Researcher: The target is an HTH merR-type domain-containing protein: MTGESPVDPERGVYGISVAADLVGMGIQNLRLYEARGLLDPDRTEGGTRRYSANDLDRLRRIGTLLDAGLNLAGIAMVLQLEGRIVELEANR

The starting nanobody is: QVQLQESGGGLVQAGGSLRLSCTTSGFTISIRPMSWFRQAPGEEREFVGAINVLGGSTDYADSVKGRFTISRDNAKNTFYLQMNSLKTEDTAVYYCAKAKSPYDRYRPSGAYYWGQGTQVTVSS

Modeller: All structures and binding outcomes here are computed predictions, not measurements.

Researcher: Numbering each chain sequentially, the first round is Tyr112→Arg in the binder's CDR3, where the tyrosine has no steady target contact. Would you predict a stronger or weaker binder?

Modeller: Much stronger, by prediction. The arginine lies against target Asp40, Pro41 and Asp42, hydrogen-bonds to the Asp40 backbone and forms a salt bridge with Asp55. A long, positive side chain probably suits this acidic patch, although binder Arg32 loses its own bridge to target Asp40. This becomes the template, the best design so far, on which further substitutions are made.

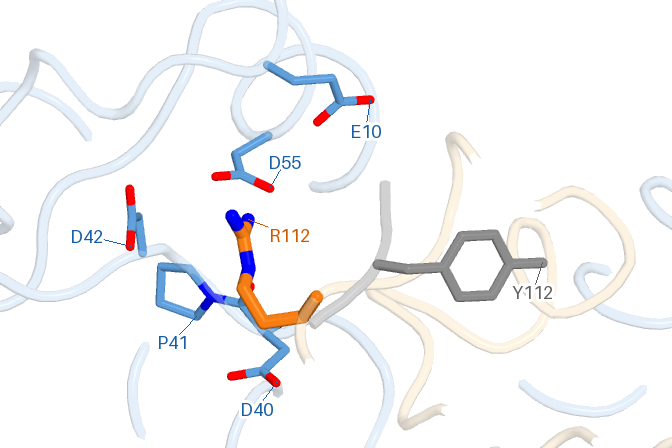
Tyr112→Arg, with the old side chain gray, the new one orange and target residues, including Asp40, Asp42 and Asp55, blue. Only one of the repeated predictions is pictured each time, with dashes for its possible hydrogen bonds; the text counts only contacts that most of the models share.

Researcher: Binder Arg105, in CDR3, hydrogen-bonds to target Gln80. Does Arg105→Met give better predicted affinity than the template has?

Modeller: Yes, better predicted affinity. Methionine rests against Gln80, and binder Tyr106 now hydrogen-bonds to that glutamine. A flexible, uncharged side chain may fit this helix face better while its neighbor supplies the polar contact. Met105 joins the template.

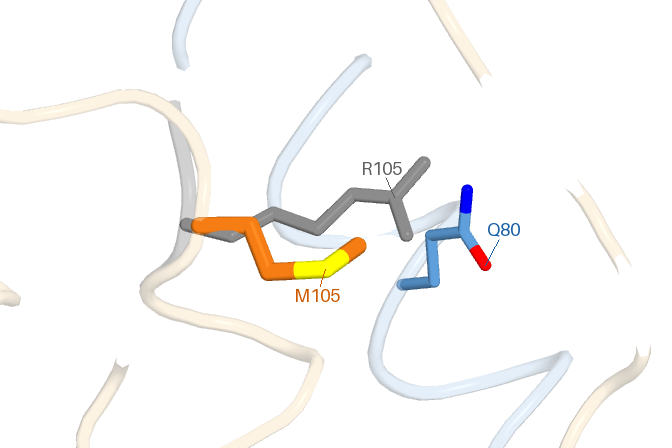
Arg105→Met beside target Gln80.

Researcher: Besides that hydrogen bond, binder Tyr106 lies along target Gln80, Gly83, Arg84 and Glu87. Does Tyr106→Arg retain, exceed or fall short of the template's modelled binding?

Modeller: It is predicted to retain it. The arginine contacts target Arg84, Glu87 and Leu88. Its length probably preserves enough contact with the helix to offset the like charge of Arg84. The template keeps tyrosine.

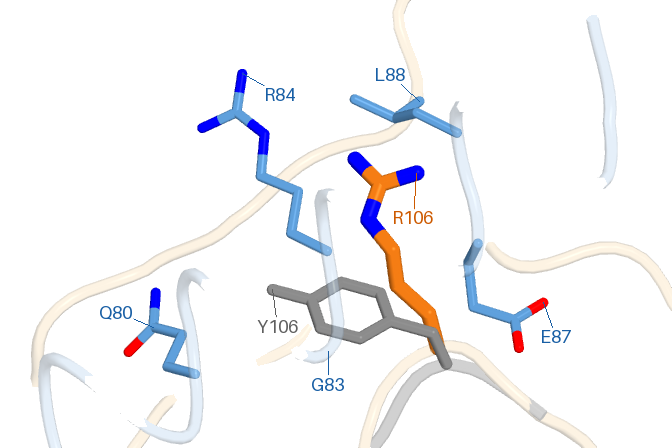
Tyr106→Arg with target Gln80, Gly83, Arg84, Glu87 and Leu88.

Researcher: In the binder, CDR1 Ile31 grazes target Ala35, Arg36 and Gly37, while CDR2 Leu54 sits against target Ala73 and Ala76. What happens to binding with Ile31→Glu/Leu54→Trp?

Modeller: It is predicted to go up. The glutamate grazes the same residues and the tryptophan only brushes Ala73, so their own contacts don't explain the gain. Binder Val53 gains contact with target Gly37, and binder Tyr103 with target Val86, which may reflect better seating. Neither substitution can be credited alone, and both enter the template.

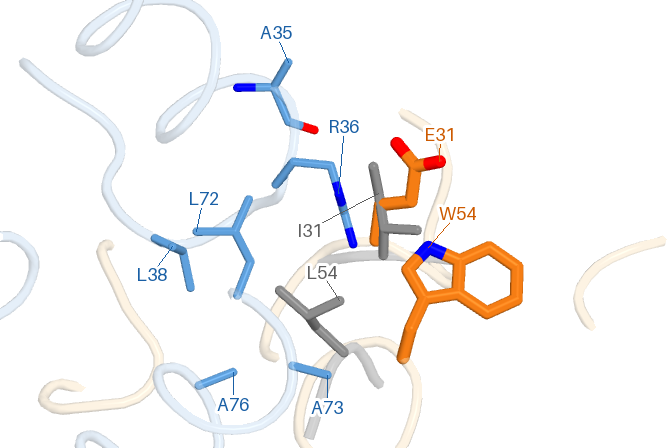
Ile31→Glu/Leu54→Trp with target residues including Ala35, Arg36, Ala73 and Ala76.

Researcher: Binder Arg32, in CDR1, hydrogen-bonds to the backbone of target Ala35. With Arg32→Gln, would the binder hold on more firmly?

Modeller: No, it is expected to hold about as firmly as before. Glutamine only skims target Glu34, Ala35 and Gly37, while binder Ser101 gains a hydrogen bond to target Arg58. The arginine's bond seems dispensable, and the template is unchanged.

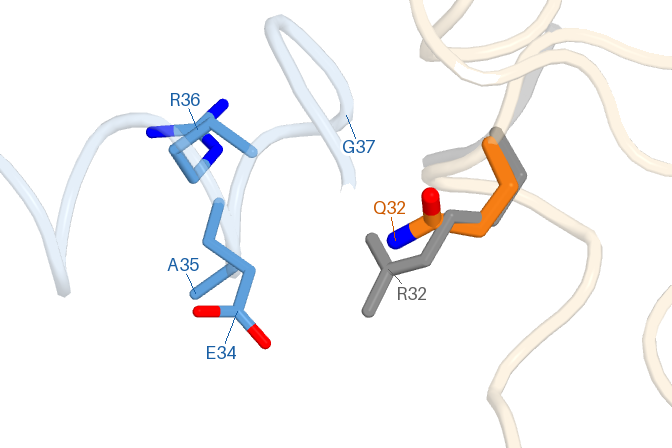
Arg32→Gln beside target residues Glu34 to Gly37.

Researcher: Binder Ser101, in CDR3, lightly touches target Gly37, Leu38, Leu39 and Arg58. Would you call Ser101→Arg a stronger or weaker binder?

Modeller: Weaker, in the prediction. The arginine forms salt bridges with target Glu10 and Asp55 and presses against Leu38, Leu39 and Arg58. However, binder Pro102 loses contact with target Ala76, Leu79 and Gln80. The added bulk probably levers the loop off the helix, costing more than the bridges return. Serine stays.

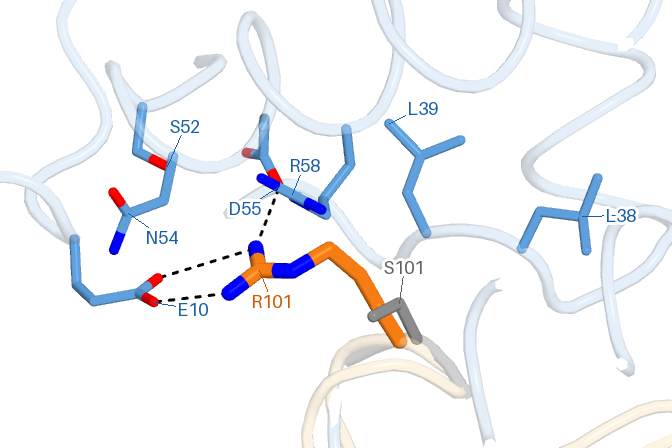
Ser101→Arg with target residues including Glu10, Leu38, Leu39, Asp55 and Arg58.

Researcher: Binder Asp59, in CDR2, forms a salt bridge with target Arg84. Binder Arg112 now bridges to target Asp42 and still bonds to the Asp40 backbone. Does Asp59→Thr/Arg112→Tyr improve on the template's computed affinity?

Modeller: No, computed affinity is poorer. Threonine hardly reaches target Gln80 and Arg84, and tyrosine simply leans on Asp42, so both bridges disappear. The first round suggests that losing the arginine contributes, but the threonine's share is unknown. Neither is kept.

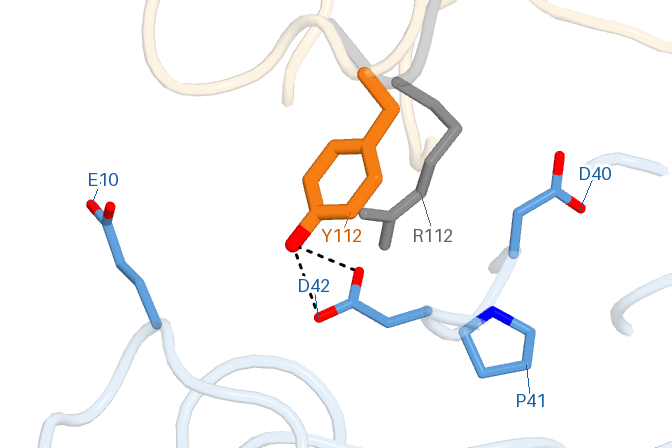
Arg112→Tyr with target Glu10, Asp40, Pro41 and Asp42.

Researcher: Binder Val53, in CDR2, touches target Gly37, and binder Pro102 nestles among target Leu38, Ala76, Leu79 and Gln80. Does Val53→Gln/Pro102→Val retain, exceed or fall short of the template's binding?

Modeller: It is predicted to fall short. Glutamine hydrogen-bonds to the backbone of target Arg36. The new valine makes a backbone bond with Gly37 and keeps Ala76 and Gln80, but loses the leucines. Binder Asn52 also loses its bond to target Ala76. Poorer nonpolar fit may be responsible, though the two effects can't be separated. The template stands.

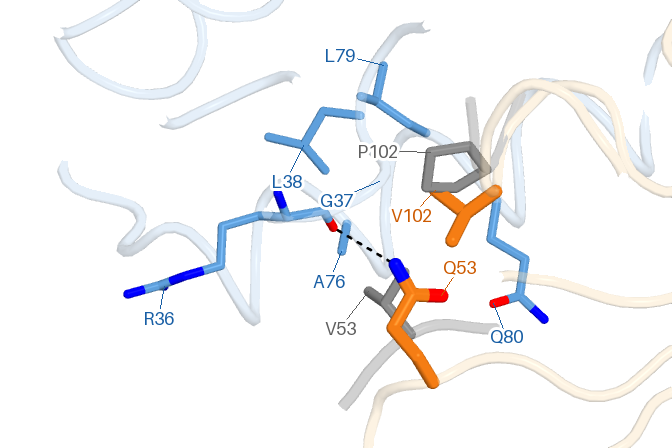
Val53→Gln/Pro102→Val with target Arg36, Gly37, Leu38, Ala76, Leu79 and Gln80.

Researcher: Binder Tyr106 still stretches along the target helix from Gln80 to Glu87. What happens to binding with Tyr106→Asp?

Modeller: It is predicted to drop sharply. Aspartate gains a salt bridge to target Arg84 but gives up the tyrosine's hydrogen bond and broad contact. Since arginine is tolerated here, reach probably matters more than pairing charges with Arg84. Tyrosine stays.

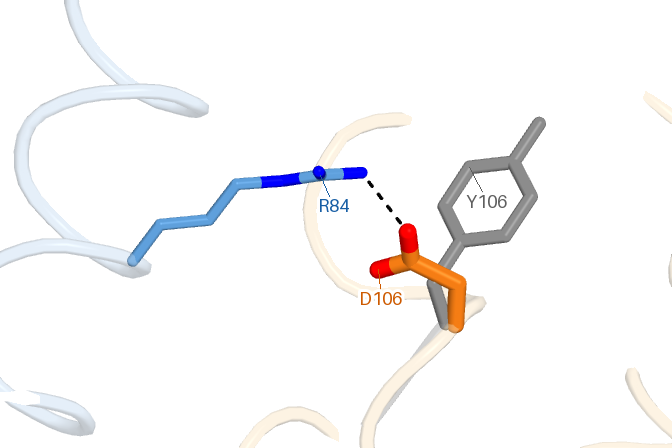
Tyr106→Asp near target Arg84, with the old binder laid onto the new pose.

Researcher: Binder Arg32 bonds to the backbone of target Ala35, and binder Tyr103, in CDR3, contacts target Arg58, Leu79, Glu82, Gly83 and Val86. Would Arg32→His/Tyr103→Phe grip more firmly?

Modeller: No, the modelled grip is about the same. Histidine settles against target Gly37, and phenylalanine keeps the tyrosine's contacts except Arg58. The hydroxyl seems to add little, although the substitutions could offset each other. Neither is adopted.

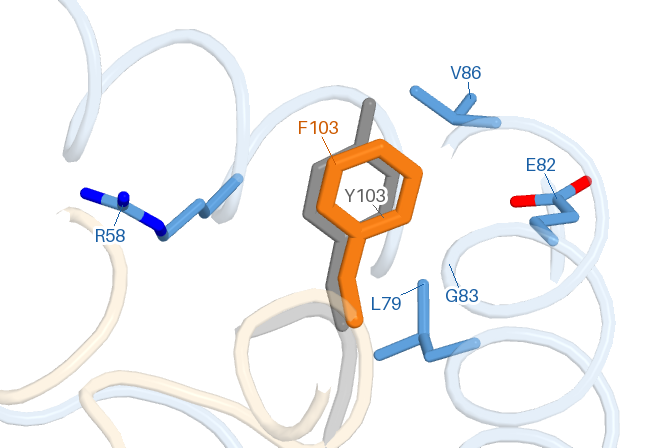
Tyr103→Phe with target Arg58, Leu79, Glu82, Gly83 and Val86.

Researcher: Binder Pro33, in CDR1, rests on target Gly37. Would Pro33→Ile make a stronger or weaker binder?

Modeller: A weaker one is predicted. Isoleucine scarcely meets Gly37. Binder Trp54 gains contact with target Leu38 and Ala76, but binder Asn52 loses its bond to Ala76, and binder Val53 leaves Gly37. Proline's compact, rigid ring may help position the neighboring CDR2. It remains in the template.

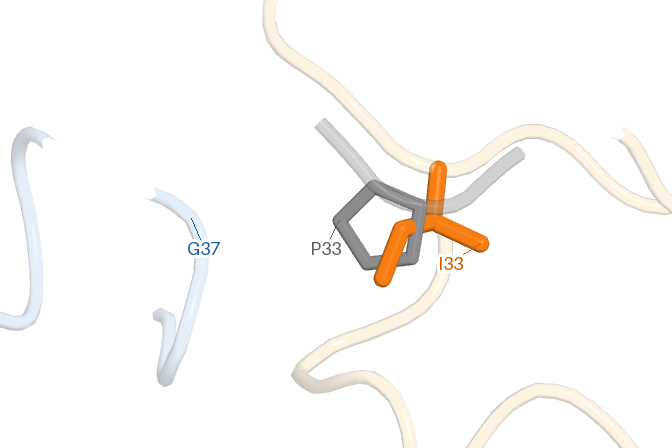
Pro33→Ile beside target Gly37.

Researcher: Binder Asp59 pairs with target Arg84. Binder Lys100, in CDR3, pairs with target Glu10 and bonds backbone to backbone with Asp40. Does Asp59→Trp/Lys100→Leu give better predicted affinity?

Modeller: No, poorer predicted affinity. Tryptophan lies against Arg84, while leucine keeps the backbone bond and touches target Arg58. Nonpolar contact apparently fails to replace the salt bridges, though either substitution could dominate. Both are dropped.

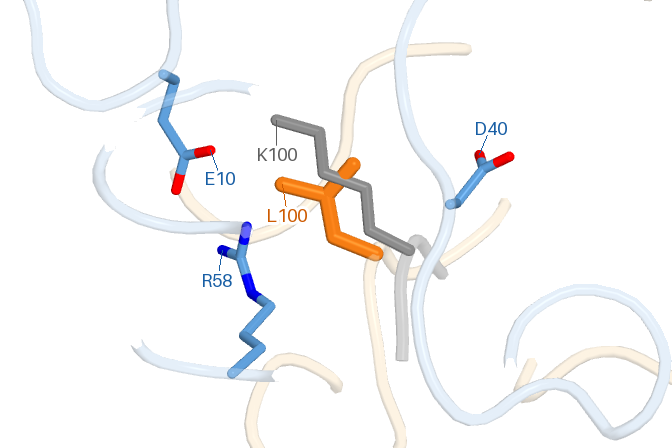
Lys100→Leu with target Glu10, Asp40 and Arg58.

Researcher: Next is Pro102→Ile alone, where the binder's proline meets target Leu38, Ala76, Leu79 and Gln80. Does it match, exceed or fall short of the template?

Modeller: Its computed binding falls far short. Like valine, isoleucine makes a backbone bond with target Gly37 and keeps Ala76 and Gln80 while losing the leucines. Binder Arg32, Pro33 and Asn52 lose contacts too. Proline probably sets a loop shape that branched side chains cannot reproduce, and the template keeps it.

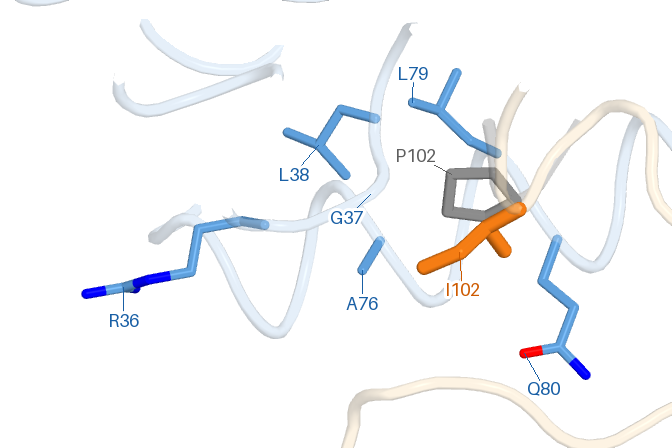
Pro102→Ile with target Arg36, Gly37, Leu38, Ala76, Leu79 and Gln80.

Researcher: Arg32→Met replaces the binder arginine that bonds to target Ala35. What happens to binding?

Modeller: It is expected to stay put. Methionine trades that hydrogen bond for contact with target Gly37. Together with glutamine and histidine, this suggests a permissive position that needs no positive charge. The template is unchanged.

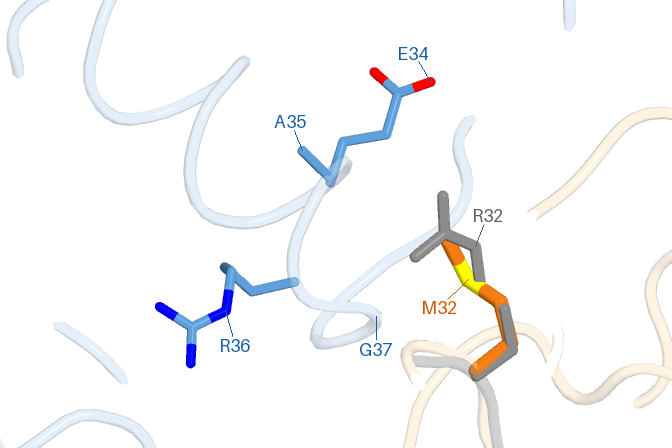
Arg32→Met beside target residues Glu34 to Gly37.

Researcher: Binder Asp59 and Arg112 form salt bridges with target Arg84 and Asp42, respectively. With Asp59→Tyr/Arg112→His, would the binder hold on more firmly?

Modeller: No, less firmly, according to the prediction. Tyrosine touches and hydrogen-bonds to Arg84, and histidine hydrogen-bonds to target Asp40 and Asp42. These largely neutral side chains seem poor replacements for charged partners, but neither is tested alone. The template keeps both charges.

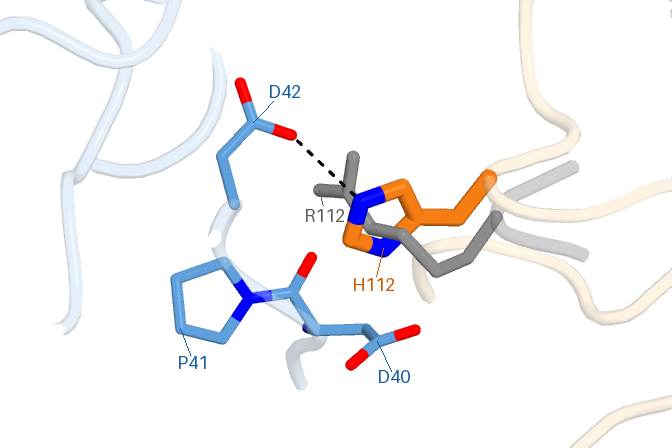
Arg112→His with target Asp40, Pro41 and Asp42.

Researcher: The ring of binder Tyr103 spans target Arg58, Leu79, Glu82, Gly83 and Val86. Would you call Tyr103→Thr stronger or weaker?

Modeller: Neither; predicted binding is comparable. Threonine loses the ring's contacts but hydrogen-bonds to the Leu79 backbone, and binder Lys100 gains contact with target Glu10 and Arg58. These may compensate, so a ring appears optional here. The template retains tyrosine.

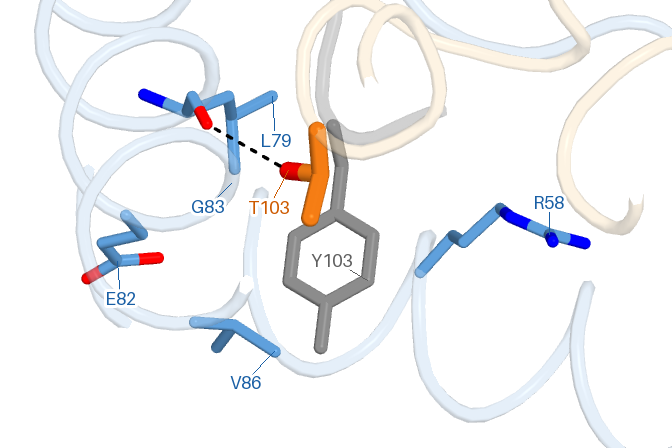
Tyr103→Thr with target Arg58, Leu79, Glu82, Gly83 and Val86.

Researcher: Binder Gly55, in CDR2, makes no lasting contact with the target. Does Gly55→Arg give better modelled affinity?

Modeller: No, modelled affinity is about equal. Arginine finds no steady partner either, and probably faces solvent. Nearby contacts shift without net benefit, with binder Val53 moving from target Gly37 to Ala76 and Met77. Glycine stays.

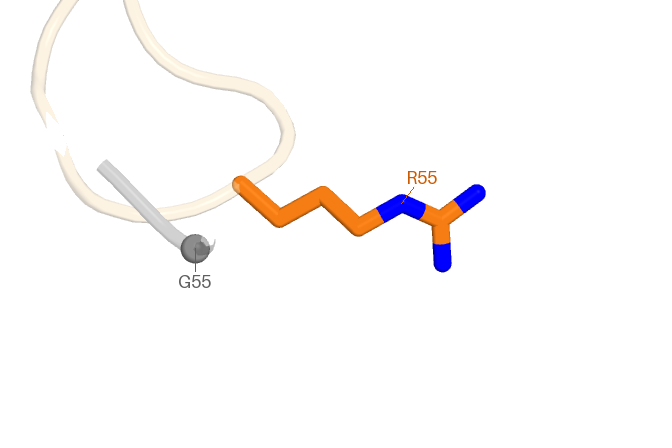
Gly55→Arg, with the old binder laid onto the new pose and no target residue close enough to draw.

Researcher: Pro33→Gln replaces the binder proline resting on target Gly37. Does it retain, exceed or fall short of the template's binding?

Modeller: It is predicted to fall short. Glutamine hydrogen-bonds to the Gly37 backbone but, as with isoleucine, binder Asn52 loses its bond to target Ala76 and binder Val53 leaves Gly37. Similar losses with polar and nonpolar replacements suggest that proline's shape is what counts. The template stands.

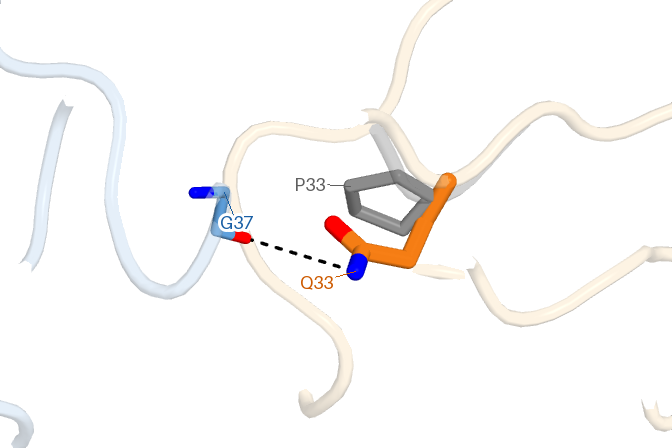
Pro33→Gln beside target Gly37.

Researcher: Which design ranks best overall?

Modeller: The one carrying Ile31→Glu/Leu54→Trp/Arg105→Met/Tyr112→Arg. It is predicted to bind far better than the start, and its interface is modelled with confidence.

Its sequence is: QVQLQESGGGLVQAGGSLRLSCTTSGFTISERPMSWFRQAPGEEREFVGAINVWGGSTDYADSVKGRFTISRDNAKNTFYLQMNSLKTEDTAVYYCAKAKSPYDMYRPSGARYWGQGTQVTVSS

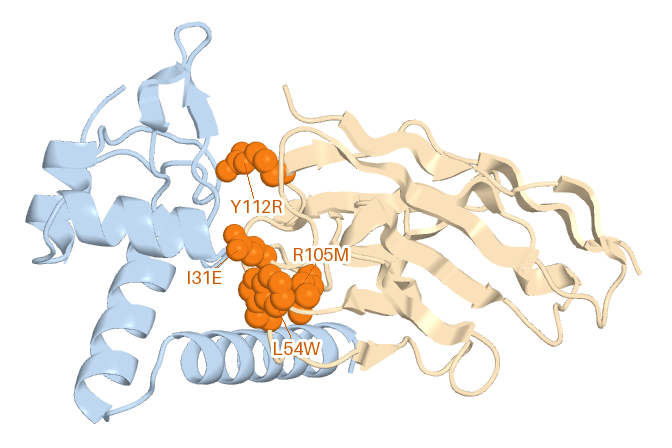
The whole final complex, with the target pale blue, the binder pale orange and side chains that differ from the start as orange spheres.

Researcher: What does this target want from a binder?

Modeller: The predictions favor positive side chains facing the target's acidic Glu10, Asp40 and Asp42. Binder Arg112 has the clearest support, with Lys98 and Lys100 also forming salt bridges. Along the target helix from Ala76 to Glu87, they favor a rigid proline at binder position 102, methionine over arginine at 105, and a large side chain such as tyrosine at 106. Proline is also preferred at binder position 33, against target Gly37.

Binder Asp59 opposite target Arg84 looks useful, as does the binder's Glu31 and Trp54 combination, but that evidence comes only from paired substitutions. Binder positions 32, 55 and 103 tolerate the replacements tried.

The predictions argue against replacing either proline, crowding position 101 with arginine, shortening 106 to aspartate or removing the charge at 112. They favor a new salt bridge or hydrogen bond only where the binder's loops stay seated on the target.